Engineer: The target is a BolA family transcriptional regulator from Pseudomonadota. Its site combines a helical surface with a neighbouring strand and loop, and the binder is a 63-residue minibinder.

Target sequence: MLEKIKTILTENFNPTHLEVEDDSYRHRNHAGAKEHGGGHYNVIVVSHKFEGLNSLKRHRLVNAALKGDFESNAIHALAIKAHTPDEWSQHNKPLEG

Starting binder: PFNLFNMSPEEAEQYLYFLGSQFPDSQLENFKNLLQRWRSEVDNEEIKRIIETIIKETDEELQ

Here is the predicted structure of the unmutated complex.
Amino acid sequence: MLEKIKTILTENFNPTHLEVEDDSYRHRNHAGAKEHGGGHYNVIVVSHKFEGLNSLKRHRLVNAALKGDFESNAIHALAIKAHTPDEWSQHNKPLEG
Amino acid sequence: PFNLFNMSPEEAEQYLYFLGSQFPDSQLENFKNLLQRWRSEVDNEEIKRIIETIIKETDEELQ
């Protein structure tokens, strides 16, 4: 599933940085979460296509790209951090590298 | 709202952004109305601020 998410987001956003992490274990203790649902994923996607867009719009675009996987129940929950390259460079400003 | 009142602020934020992604552009005003109702029902100040931020962003998309 991780590779499919990466491929879809790469095709849709041409990101300068992309991270996809399976976080399903962290969420297994939620009420009823020991059931077998789709996975919980954390996404960091950095793209020029987010320039001028607020966080709601960015989330809407990312979720729209993955809509088929939510409908197939392959993804249960998706935590998204969507940044422009400029925002990302400020976020990753190294103090010591 | 399903579990909204029992969520951490971080969980509530992710849930609300996901929910807003399920509304088509033509129904964004309905999403805003839902957020306004939930804001009036929620006692947690951190979650209220999150809702207010998303209301503002929804308004920006509606303009």
């Amino acid at each position: 599933m991780l590779e499919k998410i990466k491929t879809i987001l790469t095709e849709n956003f041409n990101p300068t940085h992309l991270e996809v992490e399976d976080d399903s274990y962290r969420h297994r203790n939620h009420a009823g979460a020991k059931e077998h649902g789709g996975g919980h994923y954390n996404v960091i996607v950095v793209s020029h296509k987010f320039e001028g867009l607020n966080s709601l719009k960015r989330h809407r675009l990312v979720n729209a790209a993955l809509k088929g996987d939510f409908e197939s129940n392959a993804i249960h929950a998706l935590a998204i951090k969507a940044h422009t390259p400029d925002e990302w460079s400020q976020h990753n400003k190294p103090l010591e590298g | 709202p399903f579990n909204l009142f029992n969520m951490s602020p971080e969980e509530a934020e992710q849930y609300l952004y996901f929910l807003g992604s399920q509304f088509p552009d033509s129904q964004l005003e309905n999403f805003k109305n839902l957020l306004q109702r939930w804001r009036s029902e929620v006692d947690n100040e951190e979650i209220k601020r999150i809702i207010e931020t998303i209301i503002k962003e929804t308004d920006e998309e509606l303009q």

How do they meet?

Analyst: Binder helix 2 runs past target H59, R60 and N63 and reaches the target strand at A79 and I80. The next loop and helix 3 also meet target R60, while helix 4 lies against target N54 through K57. All structures and binding changes here are computed, not measured, and reflect how a prediction model scores each variant's interface. Each design is compared with the parent sequence, the best so far.

Engineer: What does Q14Y+Y17T+E61W do to the binder?

Analyst: It is predicted to weaken binding sharply. In the parent sequence, Q14 hydrogen-bonds to the target's I80 backbone, Y17 rests on target S55, L56 and H59, and E61 lies against target K57. Threonine probably cannot cover what the tyrosine ring does, but the variant has no reliable placement to confirm that.

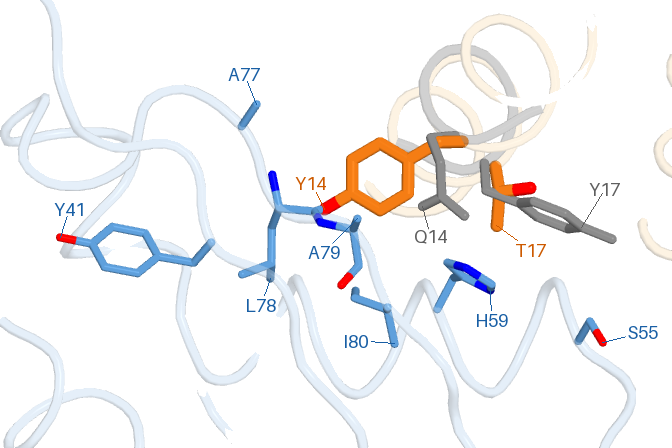
Q14Y+Y17T overlaid on the parent pose near target S55, H59 and I80, with old side chains gray, new ones orange and target residues blue. Here and below, any dashes link polar atoms that lie close in one sampled model; some don't hold up in repeat predictions, and the text doesn't count them.

Engineer: And Y17D+S21A+L28H+E61Q?

Analyst: Predicted affinity falls steeply. The swaps remove the Y17 ring and the S21 hydroxyl, which bonds to target H59, R60 and N63, and replace the leucine against target R60. The new arrangement is too uncertain to single out a cause.

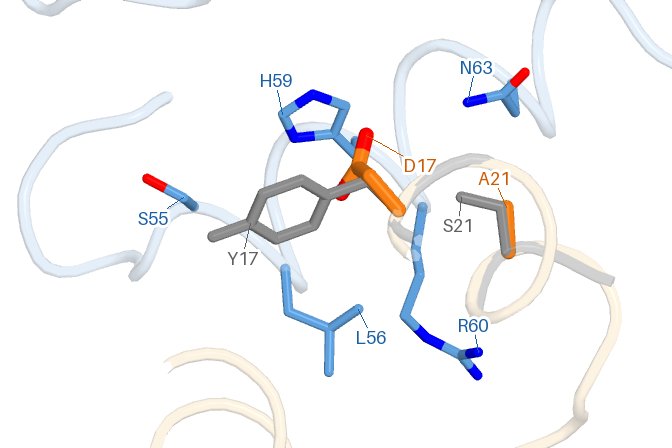
S21A+Y17D overlaid on the parent pose near target H59, R60 and N63.

Engineer: How about N6F+F23Y+E45P+E61I?

Analyst: This is predicted to strengthen binding and becomes the parent sequence. On helix 4, I61 keeps the contact with target K57 and adds target L56, a natural partner for a hydrophobic side chain. Y23 retains the backbone bond to target R60, and positions 6 and 45 make no lasting contact. Isoleucine is the likeliest contributor, though it is not isolated.

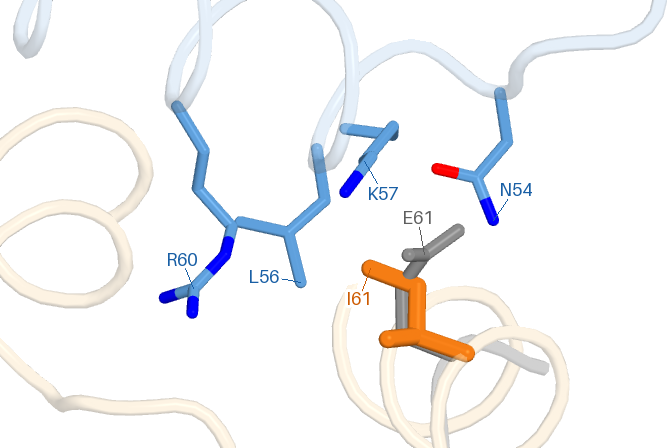
E61I beside target L56 and K57.

Engineer: What follows from Y17S+F18V+G20D+L28K?

Analyst: It is far inferior by the score, with no dependable pose. Helix 2 loses both Y17 and the F18 ring that touches target F70. Charges also replace G20 and L28, both next to target R60, which the lysine might repel.

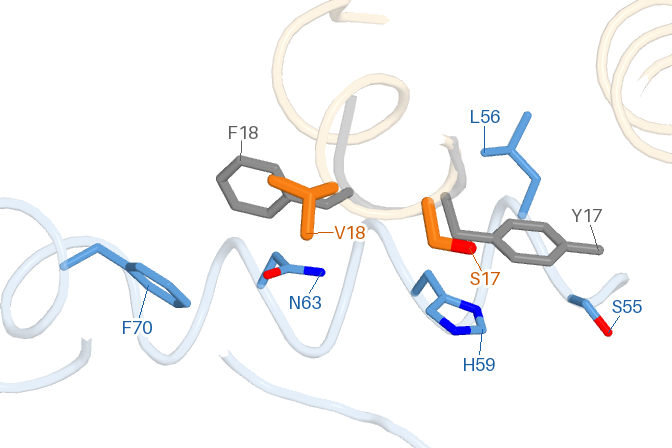
Y17S+F18V overlaid on the parent pose near target L56, H59 and F70.

Engineer: And Q14N+S21A+E57Q+L62M?

Analyst: Predicted affinity is about unchanged, so the parent sequence stays. N14 only grazes target A79. A21 loses serine's hydrogen bonds but still fits against target R60 and N63. Q57 keeps bonds to target N54 and L56 while losing the one to target S55, and position 62 stays off the interface. Some polar contacts appear dispensable when the replacements are similar in size.

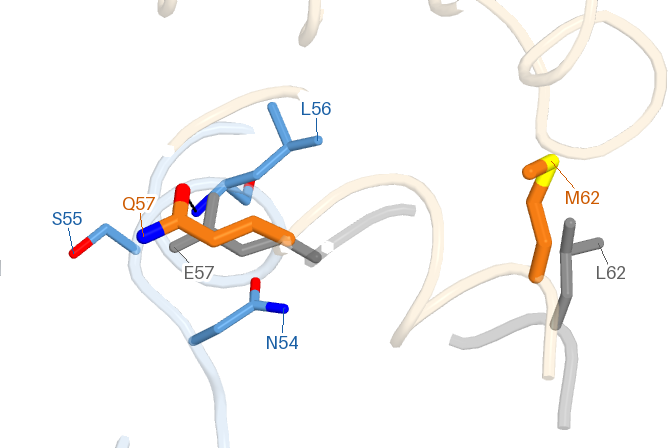
E57Q+L62M, shown with target N54, S55 and L56.

Engineer: What about Y17R+F18M+S21T+D25P?

Analyst: It is expected to reduce affinity greatly. R17 gains a hydrogen bond to target S55 but leaves target L56, and M18 gives up target F70 for a faint touch on target L78. T21 packs without serine's bonds, P25 loses the salt bridge to target R60, and binder E57 loses its bond to target S55. Lost packing and lost charge pairing may both matter.

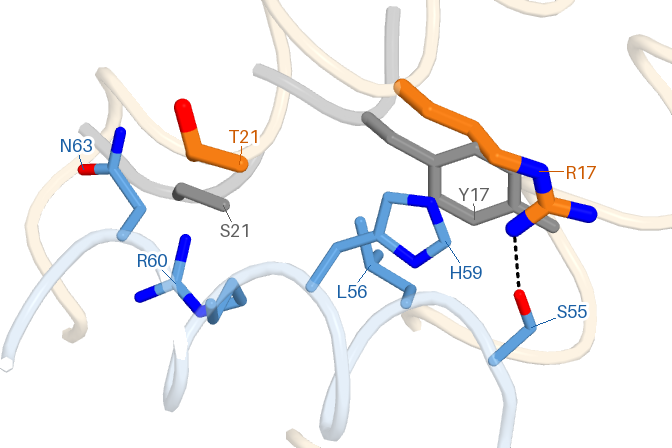
S21T+Y17R near target S55, H59, R60 and N63.

Engineer: How does N3A+Q14N+K48R fare?

Analyst: It is level by the score and is not kept. Positions 3 and 48 have no steady partner. The shorter N14 again loses the bond to the target's I80 backbone, apparently at little cost.

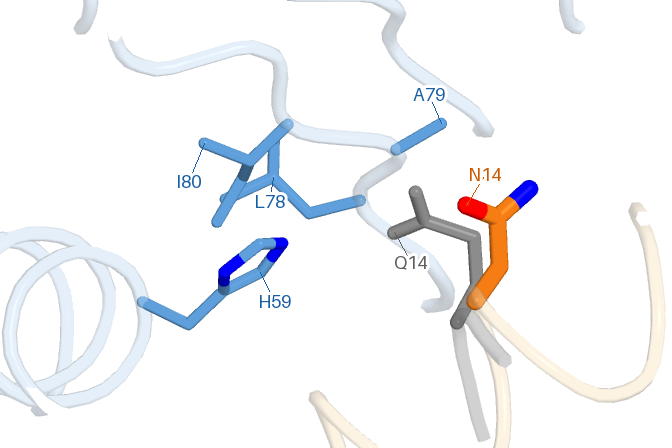
Q14N beside target L78, A79 and I80.

Engineer: And Y17H+Y23D+L28D+I61E?

Analyst: That is predicted to impair binding severely. H17 keeps tyrosine's packing partners, but D23 loses the backbone bond to target R60 and E61 loses target L56. D28 forms a salt bridge with target R60 while binder D25 loses its own, and S21 loses bonds to target H59 and N63. The added acids may disrupt an existing network around the arginine.

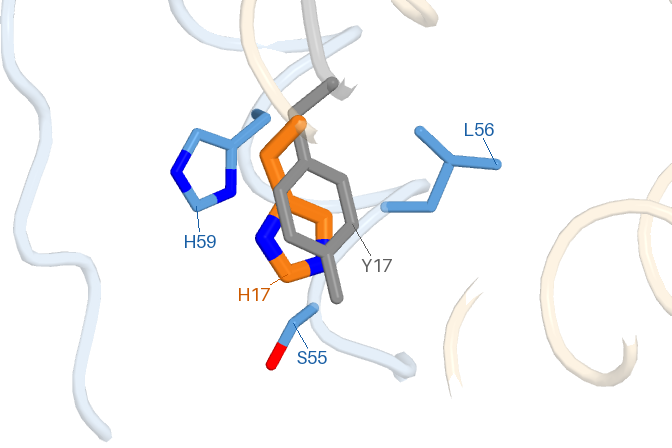
Y17H against target S55, L56 and H59.

Engineer: What does G20E+I54L+I61D give?

Analyst: Predicted affinity falls a long way, and the binder cannot be placed with confidence. In the parent sequence, G20 bonds to target R60 through its backbone, I54 brushes target L56, and I61 packs there. Glutamate may crowd the glycine position, and aspartate would be a poor neighbour for a leucine.

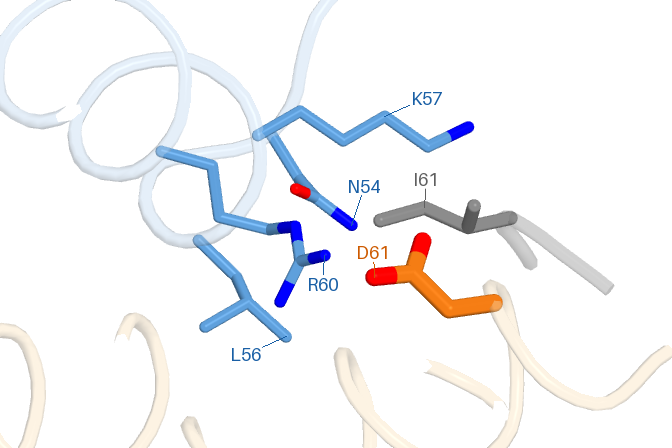
I61D near target L56 and K57.

Engineer: Then Q14Y+Y17F+P24N+E57K?

Analyst: By the score it is much inferior, and its pose is unresolved. The parent's E57 hydrogen-bonds to the backbone of target S55 and L56 at the start of a helix, where a negative charge is usually welcome. Lysine plausibly spoils that, although the bulkier residue 14, the hydroxyl lost at 17 and the loop proline's removal could contribute.

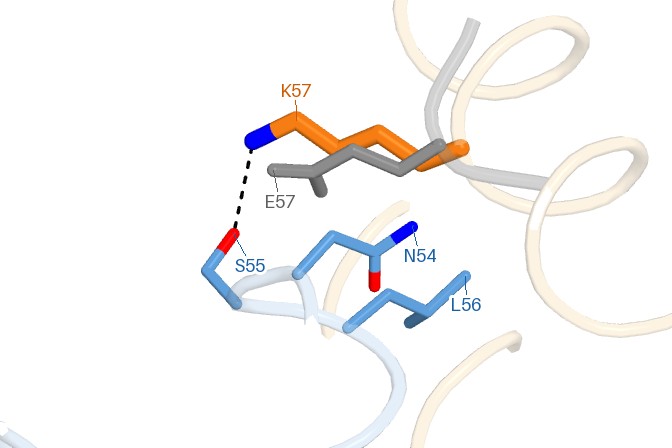
E57K beside target N54, S55 and L56.

Engineer: What about Y17S+F18L+G20W?

Analyst: This is predicted to weaken binding greatly. No trustworthy pose emerges, but the rings that meet target H59 and F70 are gone, and tryptophan may not fit where glycine approaches target R60.

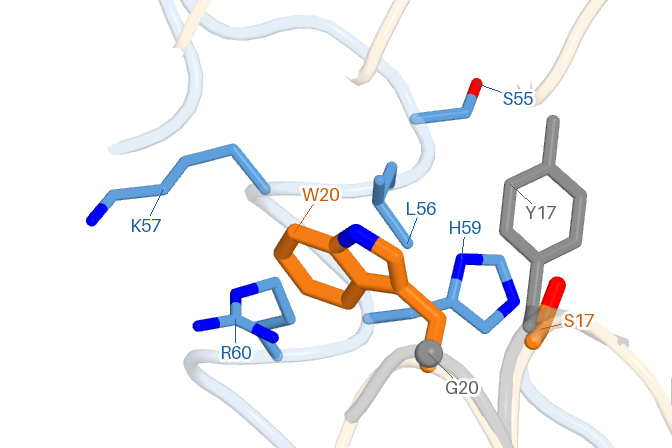
G20W+Y17S overlaid on the parent pose near target L56, H59 and R60.

Engineer: And Y17S+S21L+F31L?

Analyst: Predicted affinity falls heavily, with the new contacts uncertain. Y17 and, marginally, F31 touch target L56 in the parent sequence. Shrinking both may uncover it, while leucine at 21 adds bulk and cannot make serine's side-chain bonds.

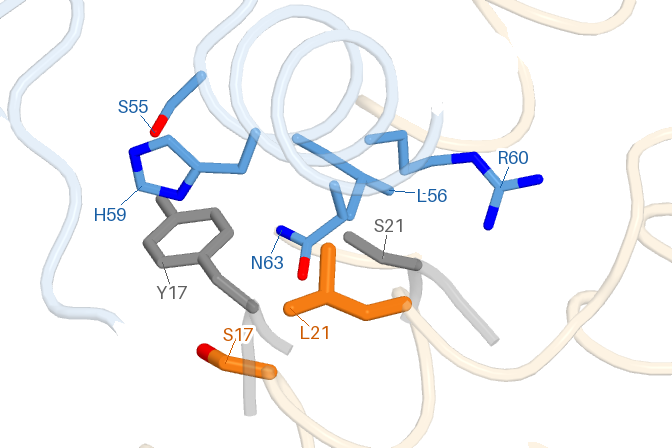
S21L+Y17S near target L56, H59, R60 and N63.

Engineer: How does P1S+Q14N+F18Q do?

Analyst: It is expected to enhance affinity and becomes the parent sequence. N14 now hydrogen-bonds to the backbone of target L78 and I80 and rests on target A79. Q18 trades target F70 for a hydrogen bond to target N63 and packing against target L78, while S1 has no steady contact. Amides suit an exposed strand because they both donate and accept hydrogen bonds. Since Q14N brings no gain in the designs retaining F18, Q18 may be what lets it settle there.

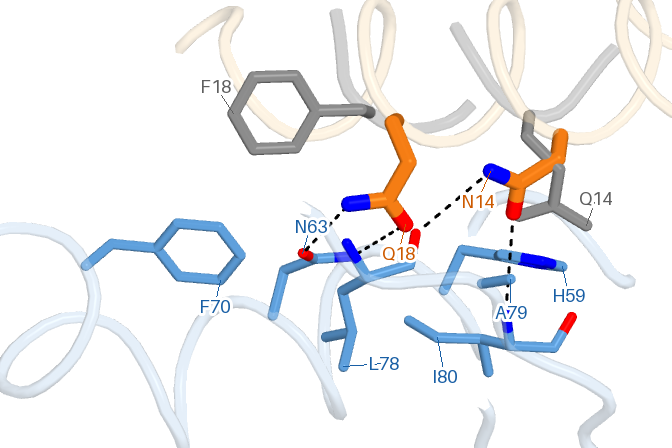
Q14N+F18Q near target N63, F70, L78 and I80.

Engineer: What does Y17F+G20S+L28R+E57I do?

Analyst: It is predicted to impair binding badly, leaving no credible pose. Isoleucine cannot make E57's side-chain bonds to the target backbone, and R28 would put a positive charge beside target R60. Those likely costs cannot be separated from the swaps at 17 and 20.

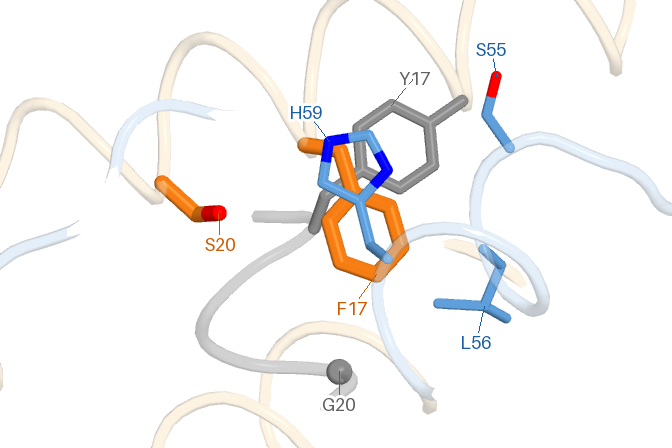
Y17F+G20S near target S55, L56 and H59.

Engineer: And N3A+Y15F+N30D?

Analyst: Predicted affinity holds about steady, and the parent sequence stays. These positions, on helices 1, 2 and 3, have no persistent target contact before or after.

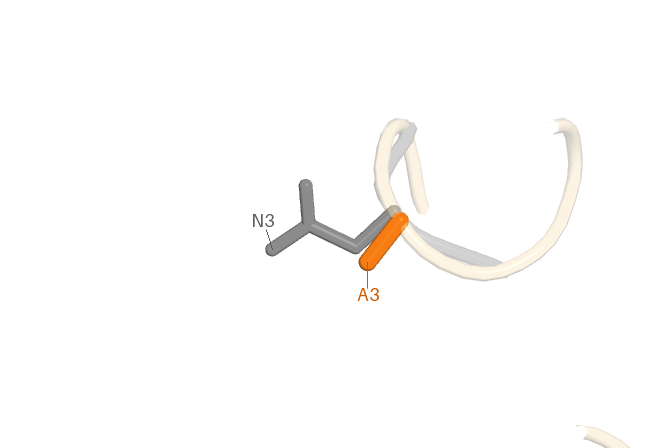
N3A, with no target residue close enough to draw.

Engineer: How about F2P+S26E+N44S+L62I?

Analyst: It is comparable by the score and is not carried forward. Neither the loop swaps at 26 and 44 nor those near the chain ends engage the target consistently.

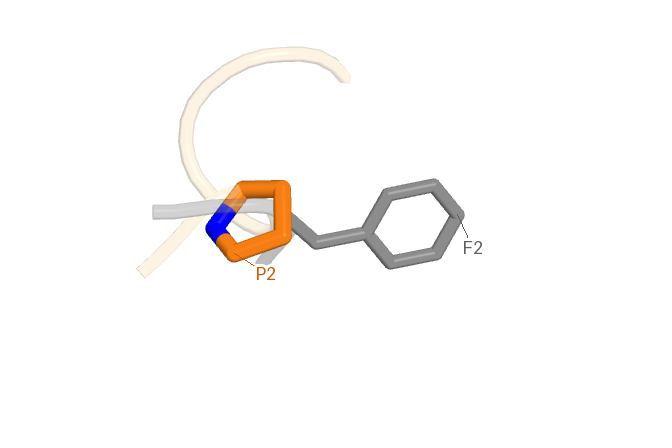
F2P, with no target residue near enough to show.

Engineer: What comes of N14F+Y23F+E57S+E60W?

Analyst: This is expected to reduce affinity substantially. F14 lies on target L78 and A79 without asparagine's hydrogen bonds. S57 loses the bonds to target S55 and L56, and W60 exchanges a bond to target N54 for packing on target L53. F23 keeps its backbone bond to target R60, though binder S21 loses its bond there. Added aromatic contact seems not to compensate for the polar losses.

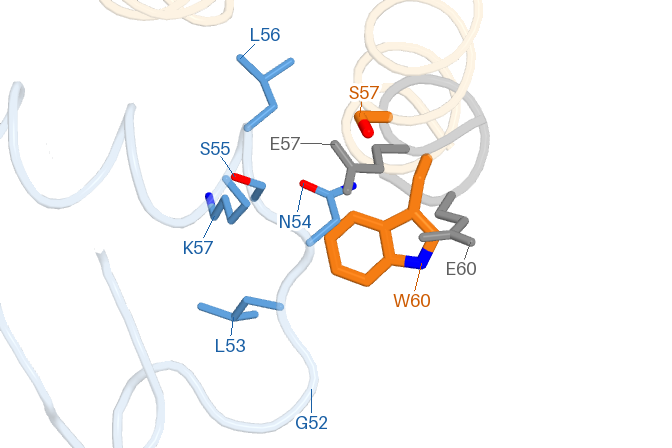
E57S+E60W near target L53, N54, S55 and L56.

Engineer: And N14F+S21L+L28F+F31M?

Analyst: It is far inferior by the score. F14 touches target H40, A77 and A79, and L21 touches target H59, R60 and N63, but neither keeps its hydrogen bonds. F28 only skims the target and M31 loses contact. Binder Q18 and G20 also lose their bonds to target N63 and R60, suggesting that the added bulk displaces helix 2.

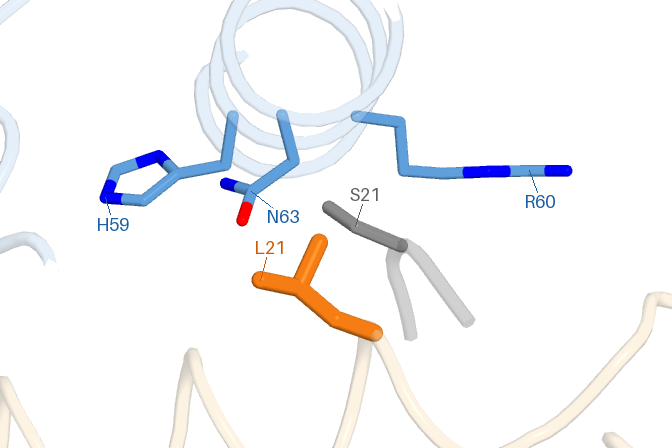
S21L against target H59, R60 and N63.

Engineer: What about N14L+I54L+T58W+I61E?

Analyst: Predicted affinity falls sharply. L54 and W58 gain packing on target L56, and W58 reaches target R60. However, L14 loses the strand bonds, E61 leaves target L56, S21 loses its bonds to the target backbone, and L28 no longer packs against target R60. Tryptophan may be intruding on its neighbours' contacts.

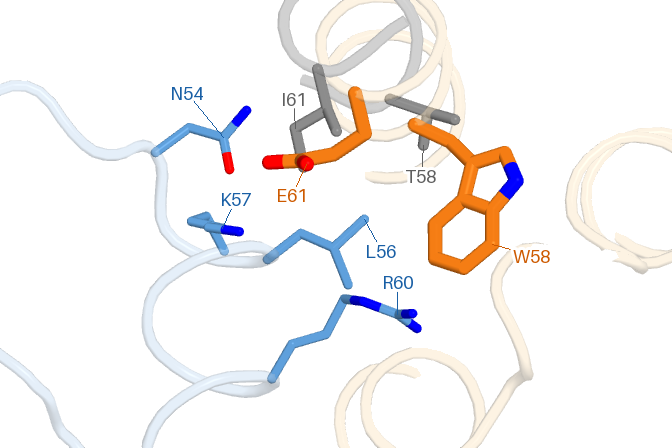
I61E+T58W near target L56, K57 and R60.

Engineer: Which design is best overall?

Analyst: The one carrying N6F+F23Y+E45P+E61I and P1S+Q14N+F18Q. It is far superior to the start by the score, and its confidently predicted interface also includes a salt bridge from binder E10 to target K81.

Final binder: SFNLFFMSPEEAENYLYQLGSQYPDSQLENFKNLLQRWRSEVDNPEIKRIIETIIKETDEILQ

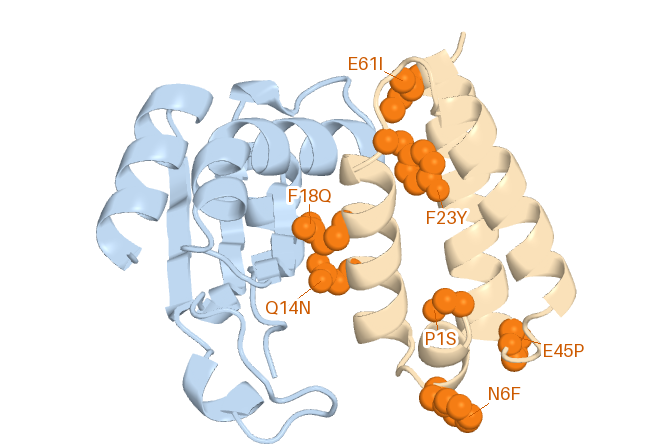
The final complex, with the target pale blue, the binder pale orange and side chains that differ from the start as orange spheres.

Engineer: So what does this target want from a binder?

Analyst: The predictions favor amides at binder positions 14 and 18, with asparagine bonding to the target strand and glutamine to target N63. They favor tyrosine at 17 over target S55, L56 and H59. Every design replacing it scores far lower, though always with other swaps present.

Around target R60, they favor glycine at 20, a small residue at 21, a backbone bond from 23, aspartate at 25 and leucine at 28. On helix 4, they favor glutamate or glutamine at 57 for the target backbone, glutamate at 60 for target N54, and hydrophobic isoleucine at 61 for target L56 and K57.

They disfavor designs with aromatic or hydrophobic residues at 14, larger residues at 20 or 21, a charge at 28, or lysine, isoleucine or serine at 57. Because the swaps come in groups, these preferences are inferences, but together they point to keeping target L56 covered without crowding the hydrogen bonds around it.